Designing a nanobody against an Arthrobacter HPt domain-containing protein

The target, an HPt domain-containing protein from Arthrobacter: MQVLPLVDLAVLSELESQLNDPLPAKAFAGDYVAGFPERQLRLRDSVGGRDLPAALDAALSLRNASTMVGAARLAGLATDVLAAVGAADLETLRRLLPLVERCGLETVEDLRSGYLADAVIRLPQDRGGVSR

The starting nanobody, numbered sequentially along its chain: EVQLVESGGGLVQAGGSLRLSCAASGRTDSINLMGWFRQAPGKERTFVARIIWNSGSTYYADSVKGRFTISRDNAKNTVYLQMNSLKPEDTAIYYCAAWGLDSSGAVKLYWGQGTQVTVSS

Predicted structure:
Amino acid sequence: MQVLPLVDLAVLSELESQLNDPLPAKAFAGDYVAGFPERQLRLRDSVGGRDLPAALDAALSLRNASTMVGAARLAGLATDVLAAVGAADLETLRRLLPLVERCGLETVEDLRSGYLADAVIRLPQDRGGVSR
Amino acid sequence: EVQLVESGGGLVQAGGSLRLSCAASGRTDSINLMGWFRQAPGKERTFVARIIWNSGSTYYADSVKGRFTISRDNAKNTVYLQMNSLKPEDTAIYYCAAWGLDSSGAVKLYWGQGTQVTVSS
Repeated sequence: MQVLPLVDLAVLSELESQLNDPLPAKAFAGDYVAGFPERQLRLRDSVGGRDLPAALDAALSLRNASTMVGAARLAGLATDVLAAVGAADLETLRRLLPLVERCGLETVEDLRSGYLADAVIRLPQDRGGVSR
Repeated sequence: EVQLVESGGGLVQAGGSLRLSCAASGRTDSINLMGWFRQAPGKERTFVARIIWNSGSTYYADSVKGRFTISRDNAKNTVYLQMNSLKPEDTAIYYCAAWGLDSSGAVKLYWGQGTQVTVSS
């Protein structure tokens, strides 16, 4: 496997199994989606301001939260950001930020339209899979 | 790694109250969600309540809504379960759990040892 998925649903499925209830897992993923804009702004502001300690904190927060909801591709990008912060590699950070931002938007939309849609609009399903 | 230690269990009469505590130690900065489960004799372990550490957002099983309250103390890395209007059906071993990262960066659900709650009629 060379390309990480936007969302690895095995992570959330395991949480559902351990909680023995899908609803608290969906609420957890919903909180990730709701909090994502603030997390992204923290990263952008800290890198733009060349505040490497703040950028480290922001990148760690992004990587950890993304890992816990199964946002594997974004967690991978966050790991790359952490490495660039550790090396004080501002050029790589500038290149990575737009990739992180695009991947984050895609991840949030995938969660909103896929995993979270079943909890919010769950009726006898006559719509096919939601493309987006 | 993360260690979880529950306390506050005991024997109480129906209609009474208890407050459970779960103290987290170790790699607590990797925890994102904490919660409570319970296991009655001969039954499977079932969800009770959880709180998301950063937001404070709570979620409850239907069977305890309005009677139980989950809360947190950030300074002590501790989660509480206030249990009011207890019924004999609430008798169980109560387990604390945390959803976090292990030392390799993989997700893991950590468990405490459990604390017994017995509600007499």

Nothing here is measured: every structure and every outcome comes from a prediction model.

Step 1. Val107→Met and Leu109→Gln, both in the nanobody's CDR3, are together predicted to destabilize the complex. In the parent sequence, the best design so far, Val107 sits against the target's Val11, Thr67 and Met68, while Leu109 rests on the target's Gln18. After the edits, the model cannot place the nanobody with confidence, so there are no new contacts to read. Methionine is longer and more flexible than valine, and glutamine puts a polar amide where a hydrocarbon was. Either could disturb the fit, and both edits are dropped.

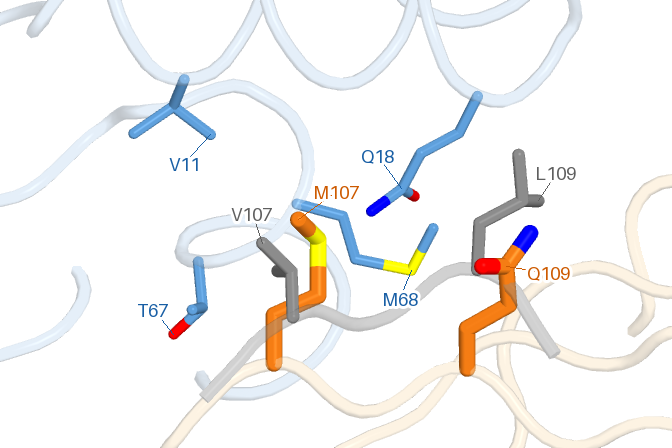
Val107→Met and Leu109→Gln near the target's Val11, Gln18, Thr67 and Met68, with old side chains in gray, new ones in orange and target residues in blue. Throughout, dashed lines are the polar contacts of just the one model drawn; a bond that most other predictions lack is treated as absent in the text.

Step 2. With Trp99→Leu in CDR3, the design ranks lower than the parent sequence. The tryptophan lies against the target's Leu15 and Phe28 and forms a hydrogen bond to the backbone of its Met68. The leucine variant has no reliable docked position. Leucine is still hydrophobic, but it has neither a broad ring nor a side-chain hydrogen bond donor, which suggests that this site needs more than a greasy residue. Trp99 stays.

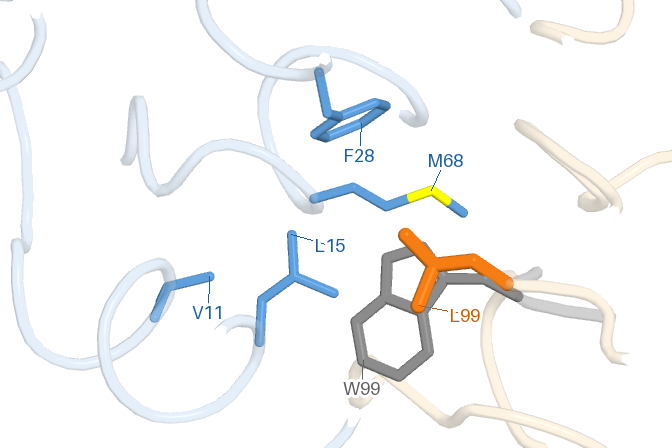
Trp99→Leu with the target's Val11, Leu15, Phe28 and Met68.

Step 3. The CDR3 pair Trp99→Phe and Leu101→Glu is predicted to destabilize the complex severely, and the binding mode becomes uncertain. Phenylalanine keeps an aromatic ring at position 99 but cannot donate the hydrogen bond to the target's Met68 backbone. Leu101 normally covers the target's Asn64, Thr67 and Met68, an uncharged patch where a glutamate could lose water without gaining a partner. Both are plausible costs, and this step cannot separate them. Neither edit is kept.

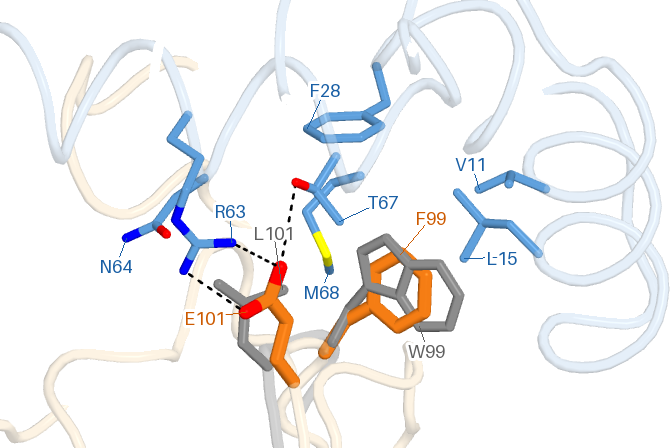
Trp99→Phe and Leu101→Glu among the target's Leu15, Phe28, Asn64, Thr67 and Met68.

Step 4. Asn32→Trp in CDR1, combined with Gly100→Pro in CDR3, ranks far lower. In the parent sequence, Asn32 nestles against the target's Phe28 and Met68, and Gly100 only grazes that same methionine. No trustworthy arrangement of the two proteins emerges for the variant. A tryptophan may be too large for the asparagine's space, and a proline may restrict the backbone right beside the nanobody's Trp99. The parent sequence stands.

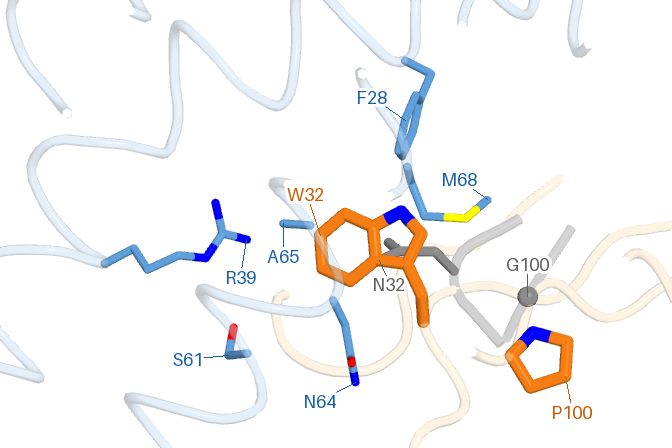
Asn32→Trp and Gly100→Pro, shown with target residues including Phe28, Asn64 and Met68.

Step 5. Making Trp99→Leu and Val107→Leu together in CDR3 is predicted to be strongly destabilizing. Trp99 and Val107 both engage the target's Met68, the first also reaching Leu15 and Phe28 and the second Val11 and Thr67. With two leucines, the model does not settle on a position for the nanobody. The drop is larger than for Trp99→Leu alone in step 2, hinting that the longer side chain at 107 adds a cost, although neither variant offers a dependable structure to check this against. Both edits are discarded.

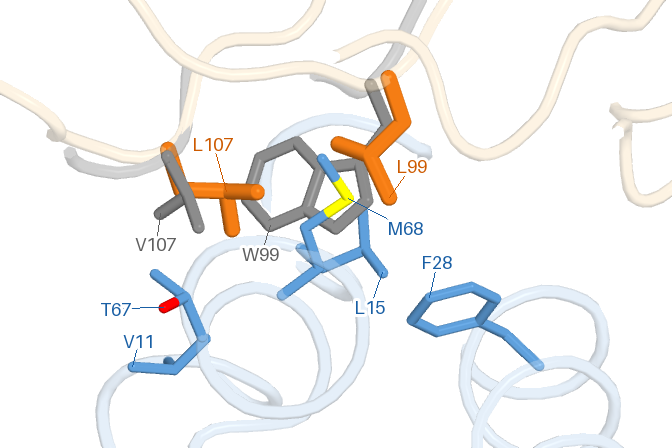
Trp99→Leu and Val107→Leu beside the target's Val11, Leu15, Phe28, Thr67 and Met68.

Step 6. The design carrying Ser30→Tyr in CDR1 and Leu101→Tyr in CDR3 ranks lower. Ser30 has only a glancing contact with the target's Met68, whereas Leu101 lies across the target's Asn64, Thr67 and Met68. The variant's docking is too uncertain to show where the new rings go. A rigid tyrosine might fit the leucine's patch poorly, but the one at position 30 could also contribute. The pair is set aside.

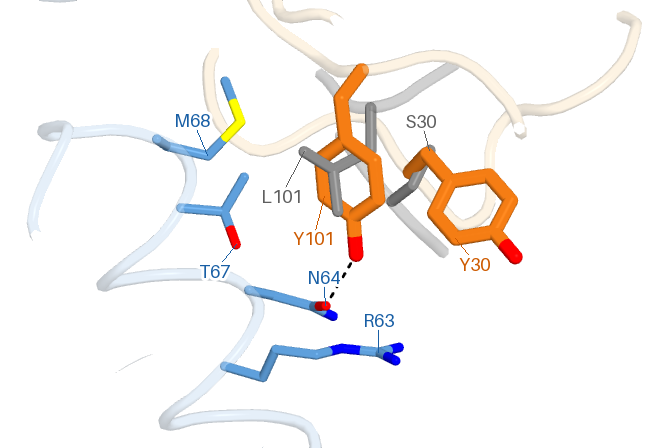
Ser30→Tyr and Leu101→Tyr near the target's Arg63, Asn64, Thr67 and Met68.

Step 7. Tyr59→Met in CDR2 leaves the ranking essentially unchanged. The tyrosine leans on the target's Leu23 and Pro24, and the methionine keeps Leu23 while exchanging Pro24 for Ala27. Elsewhere, the nanobody's framework residue Trp111 comes into contact with the target's Leu19. It looks like an even trade, suggesting that this stretch of helix does not require an aromatic partner at 59. With no clear gain, Tyr59 remains.

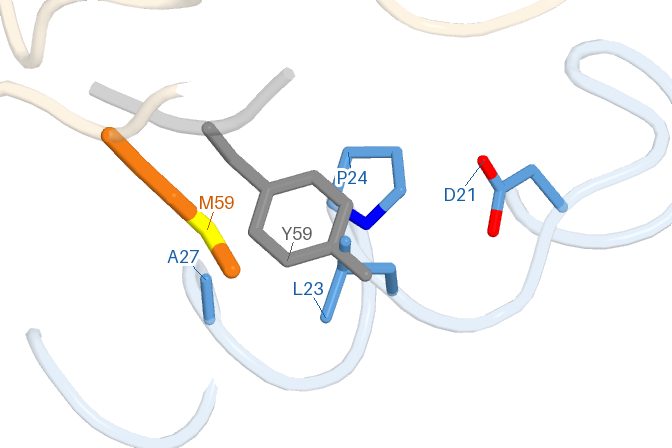
Tyr59→Met with the target's Asp21, Leu23, Pro24 and Ala27.

Step 8. A large destabilization is predicted for Trp99→Ile with Val107→Trp, both in CDR3. These edits take away the ring that meets the target's Leu15 and Phe28, along with its hydrogen bond, and put a ring where a small valine meets the target's Val11, Thr67 and Met68. The model finds no convincing way to dock the result. One reading is that the two sites have different shapes, so bulk added at one cannot replace bulk lost at the other. Neither edit goes forward.

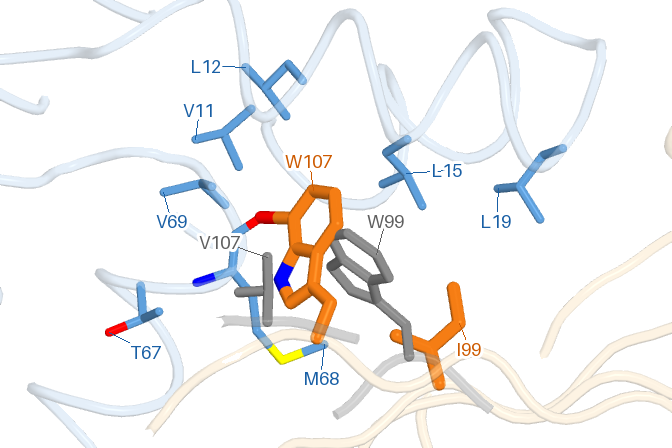
Val107→Trp and Trp99→Ile among target residues including Val11, Leu15, Leu19, Thr67 and Met68.

Step 9. Ser30→Lys in CDR1 has little predicted effect on the stability of the complex. The serine just brushes the target's Met68, and the lysine brings its positive charge close to the target's Arg63. Like charges repel, but a flexible side chain at the edge of an interface can stay surrounded by water, which may be why no penalty shows. Ser30 is retained.

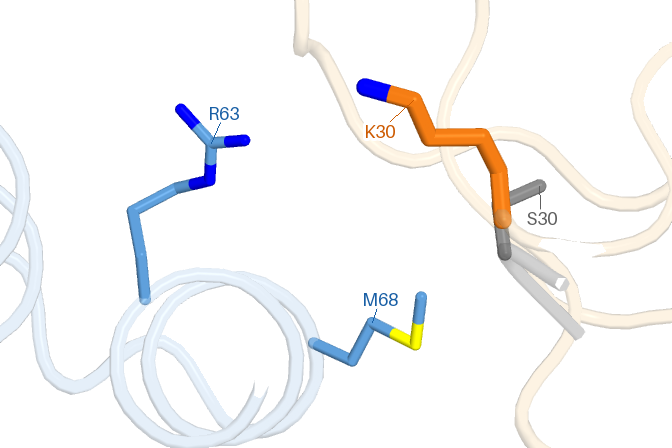
Ser30→Lys near the target's Arg63 and Met68.

Step 10. After Tyr59→Glu in CDR2, the design ranks about level with the parent sequence. Like the methionine in step 7, the glutamate touches the target's Leu23 and Ala27 in place of Leu23 and Pro24. The nanobody's Leu109 and Trp111 also pick up contacts with the target's Leu19. Aromatic, aliphatic and acidic residues all fare similarly at 59, so the position is probably exposed enough to accept varied chemistry. The edit is not adopted.

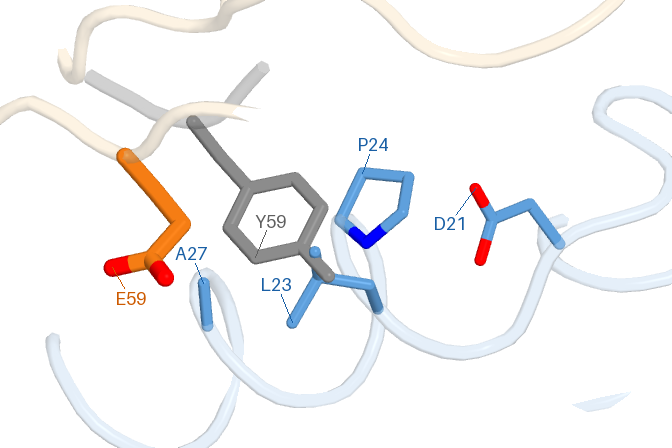
Tyr59→Glu alongside the target's Asp21, Leu23, Pro24 and Ala27.

Step 11. Arg50→Ile in CDR2 is predicted to stabilize the complex greatly. The arginine hovers by the target's Pro24, Ala27 and Phe28 with hardly any contact, while the isoleucine sits directly against Pro24. Nearby, the nanobody's framework Phe47 gains the target's Asp21 and Leu23, and its Ser55 forms a hydrogen bond to the target's Asp31, though its Tyr59 lets go of Pro24. The likely explanation is that a long, charged side chain suits this nonpolar face badly, and a compact hydrophobic one lets the surfaces close together. This design becomes the parent sequence.

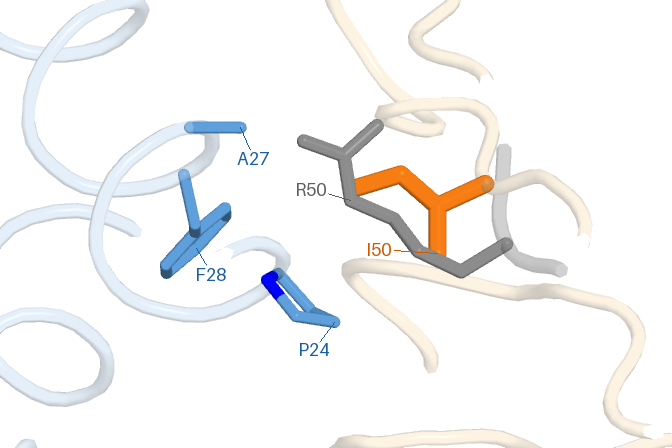
Arg50→Ile facing the target's Pro24, Ala27 and Phe28.

Step 12. Adding Leu33→Met in CDR1 and Asn54→Asp in CDR2 gives a design that ranks higher. Met33 lies against the target's Phe28, as the leucine does. The visible difference is at 54: the asparagine is only loosely near the target's Arg39 and Ser61, but the aspartate makes a salt bridge with the arginine and a hydrogen bond with the serine. A negative charge of nearly the same shape is a natural match for that site. It is an appealing explanation, but neither edit is tested alone, and both join the parent sequence.

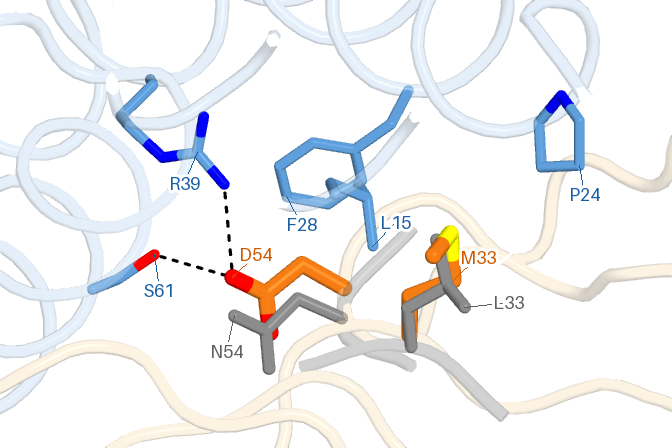
Leu33→Met and Asn54→Asp with target residues including Phe28, Arg39 and Ser61.

Step 13. Val107→Tyr in CDR3 is predicted to destabilize the complex. Of the valine's target partners, Val11, Thr67 and Met68, the tyrosine keeps only Met68, and the nanobody shifts on the target. Its Trp99 loses both the target's Phe28 and the hydrogen bond to the Met68 backbone, and its Leu101 also comes away from Met68. The ring appears too large for the site, displacing the residues around it. That fits the lower ranking of the earlier designs with larger residues at 107, and the valine stays.

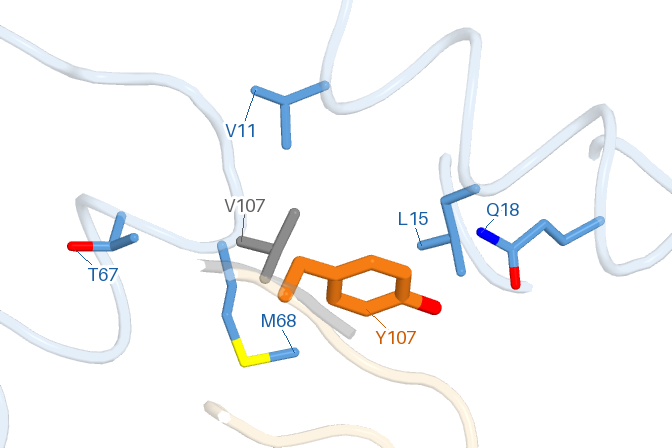
Val107→Tyr among the target's Val11, Leu15, Gln18, Thr67 and Met68.

Step 14. Ser55→Asn in CDR2 together with Leu109→Val in CDR3 ranks lower. Asn55 preserves the serine's hydrogen bond to the target's Asp31. Leu109 now spans the target's Leu15, Gln18 and Leu19 in the parent sequence, and the shorter valine gives up Leu15 while adding a hydrogen bond to Gln18 that involves the backbone. The nanobody moves, and its Trp99 no longer bonds to the target's Met68 backbone. Reduced reach at 109 could be responsible, though a role for Asn55 cannot be excluded. Both edits are left behind.

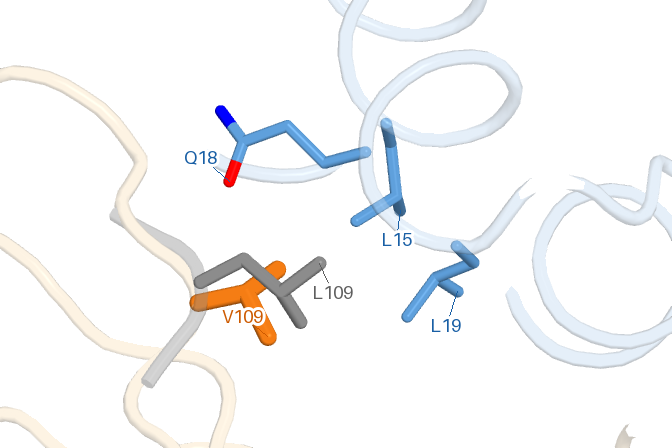
Leu109→Val against the target's Leu15, Gln18 and Leu19.

Step 15. For Asp54→Asn in CDR2 with Leu109→Phe in CDR3, the prediction is a less stable complex. Returning to asparagine removes the salt bridge to the target's Arg39 and the hydrogen bond to its Ser61. Phe109 meets the same target residues as the leucine: Leu15, Gln18 and Leu19. Contacts also disappear along the framework, where Phe37, Phe47 and Trp111 lose the target's Pro24, Leu23 and Leu19, respectively. The result is consistent with a useful charge at 54, but the bulkier ring at 109 may matter too. The parent sequence is kept.

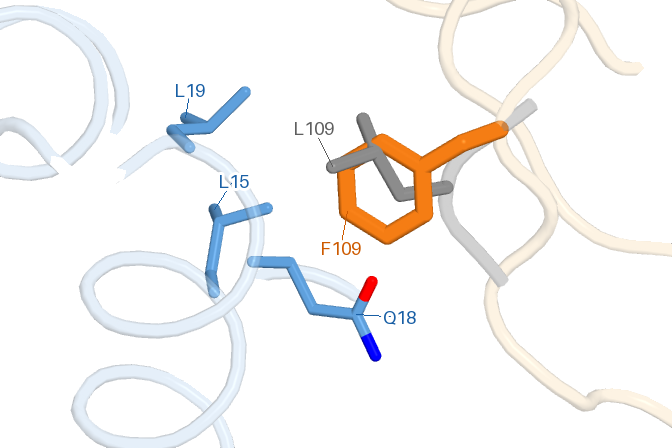
Leu109→Phe beside the target's Leu15, Gln18 and Leu19.

Step 16. Ser55→Ala in CDR2 makes no real difference to the ranking. Without the hydroxyl, the hydrogen bond to the target's Asp31 is gone and only a faint contact remains. That bond seems to contribute little, perhaps because water can replace it or because the nanobody's Ser57 can serve the same aspartate. Ser55 stays, as the edit brings no gain.

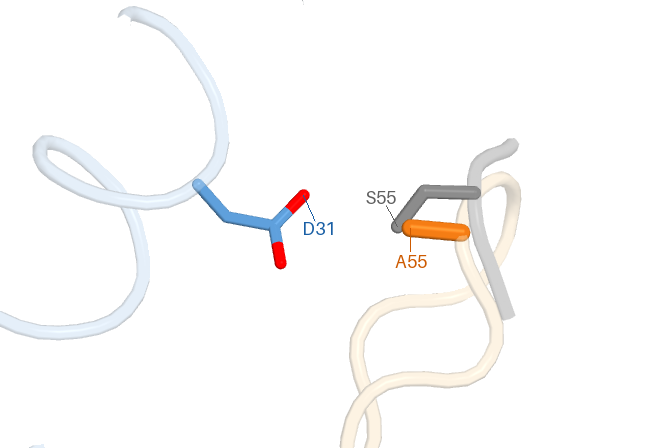
Ser55→Ala next to the target's Asp31.

Step 17. With Gly100→Ile in CDR3, predicted stability stays about the same. The glycine skims the target's Met68, and the isoleucine finds no consistent partner, but the surrounding contacts rearrange. The nanobody's Met33, Trp99 and Leu101 gain the target's Met68, Leu19 and Arg63, respectively. Meanwhile, Trp99 loses the target's Phe28 and its hydrogen bond to the Met68 backbone, and Leu101 slips off Met68. The gains and losses apparently cancel, so that hydrogen bond is not indispensable in every arrangement. Gly100 is retained.

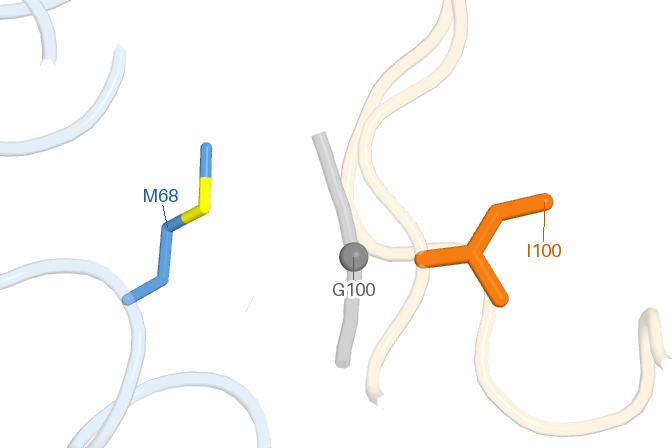
Gly100→Ile near the target's Met68.

Step 18. Trp99→Tyr in CDR3 is predicted to stabilize the complex. The tyrosine touches the same target residues as the tryptophan, Leu15, Phe28 and Met68, and it too forms a hydrogen bond to the Met68 backbone. Unlike the leucine, isoleucine and phenylalanine tried earlier, it combines an aromatic ring with a donor, which probably lets it fill the same role. The contacts alone do not explain why it does better than tryptophan. The edit is carried forward.

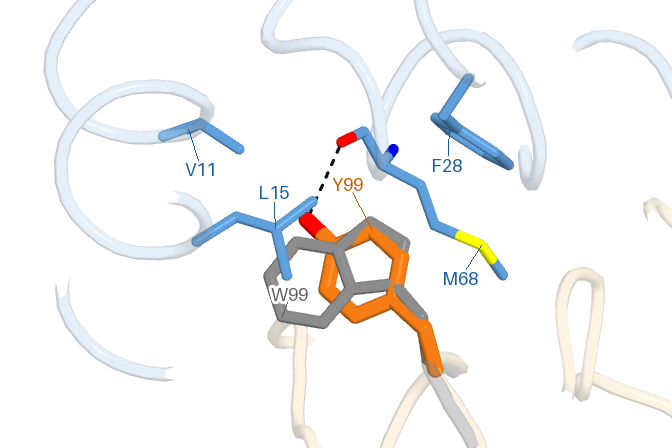
Trp99→Tyr with the target's Val11, Leu15, Phe28 and Met68.

The best design overall carries Leu33→Met, Arg50→Ile, Asn54→Asp and Trp99→Tyr. It ranks far higher than the starting nanobody, and its interface is predicted with confidence.

The final sequence: EVQLVESGGGLVQAGGSLRLSCAASGRTDSINMMGWFRQAPGKERTFVAIIIWDSGSTYYADSVKGRFTISRDNAKNTVYLQMNSLKPEDTAIYYCAAYGLDSSGAVKLYWGQGTQVTVSS

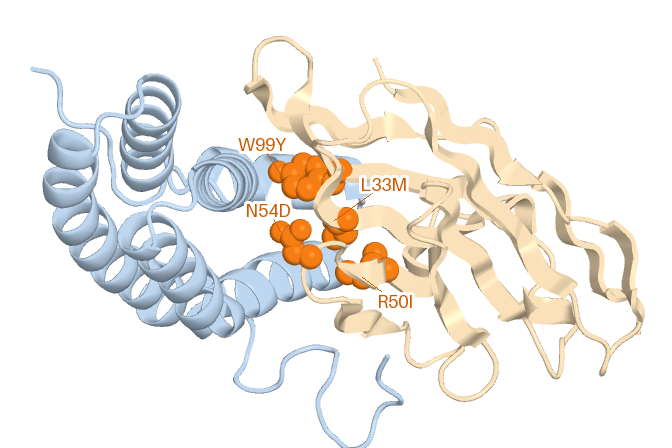
The whole final complex, with the target in pale blue, the nanobody in pale orange and the side chains that differ from the start as orange spheres.

For this target, the predictions favor a close fit to the nonpolar surface around its Leu15, Phe28 and Met68. The nanobody's position 99 does best with an aromatic residue that can donate a hydrogen bond, with tyrosine ahead of tryptophan. Around it, Asn32 and Met33 meet the target's Phe28, Leu101 covers its Asn64, Thr67 and Met68, and a small valine at 107 fits against its Val11. Leu109 and the framework residues Phe37 and Trp111 converge on the target's Leu19.

The largest predicted gain comes from a compact hydrophobic residue at the nanobody's position 50, facing the target's Pro24 alongside framework Phe47. An aspartate at 54, paired with the target's Arg39, also appears favorable, though its effect is never isolated. The nanobody's positions 30, 55, 59 and 100 each accept at least one substitution with little change.

The predictions argue against arginine at the nanobody's position 50, an aliphatic residue at 99 and extra bulk at 107. Replacing Asn32, Leu101 or Leu109 also calls for caution: every design that does so ranks lower, though always with a second edit present.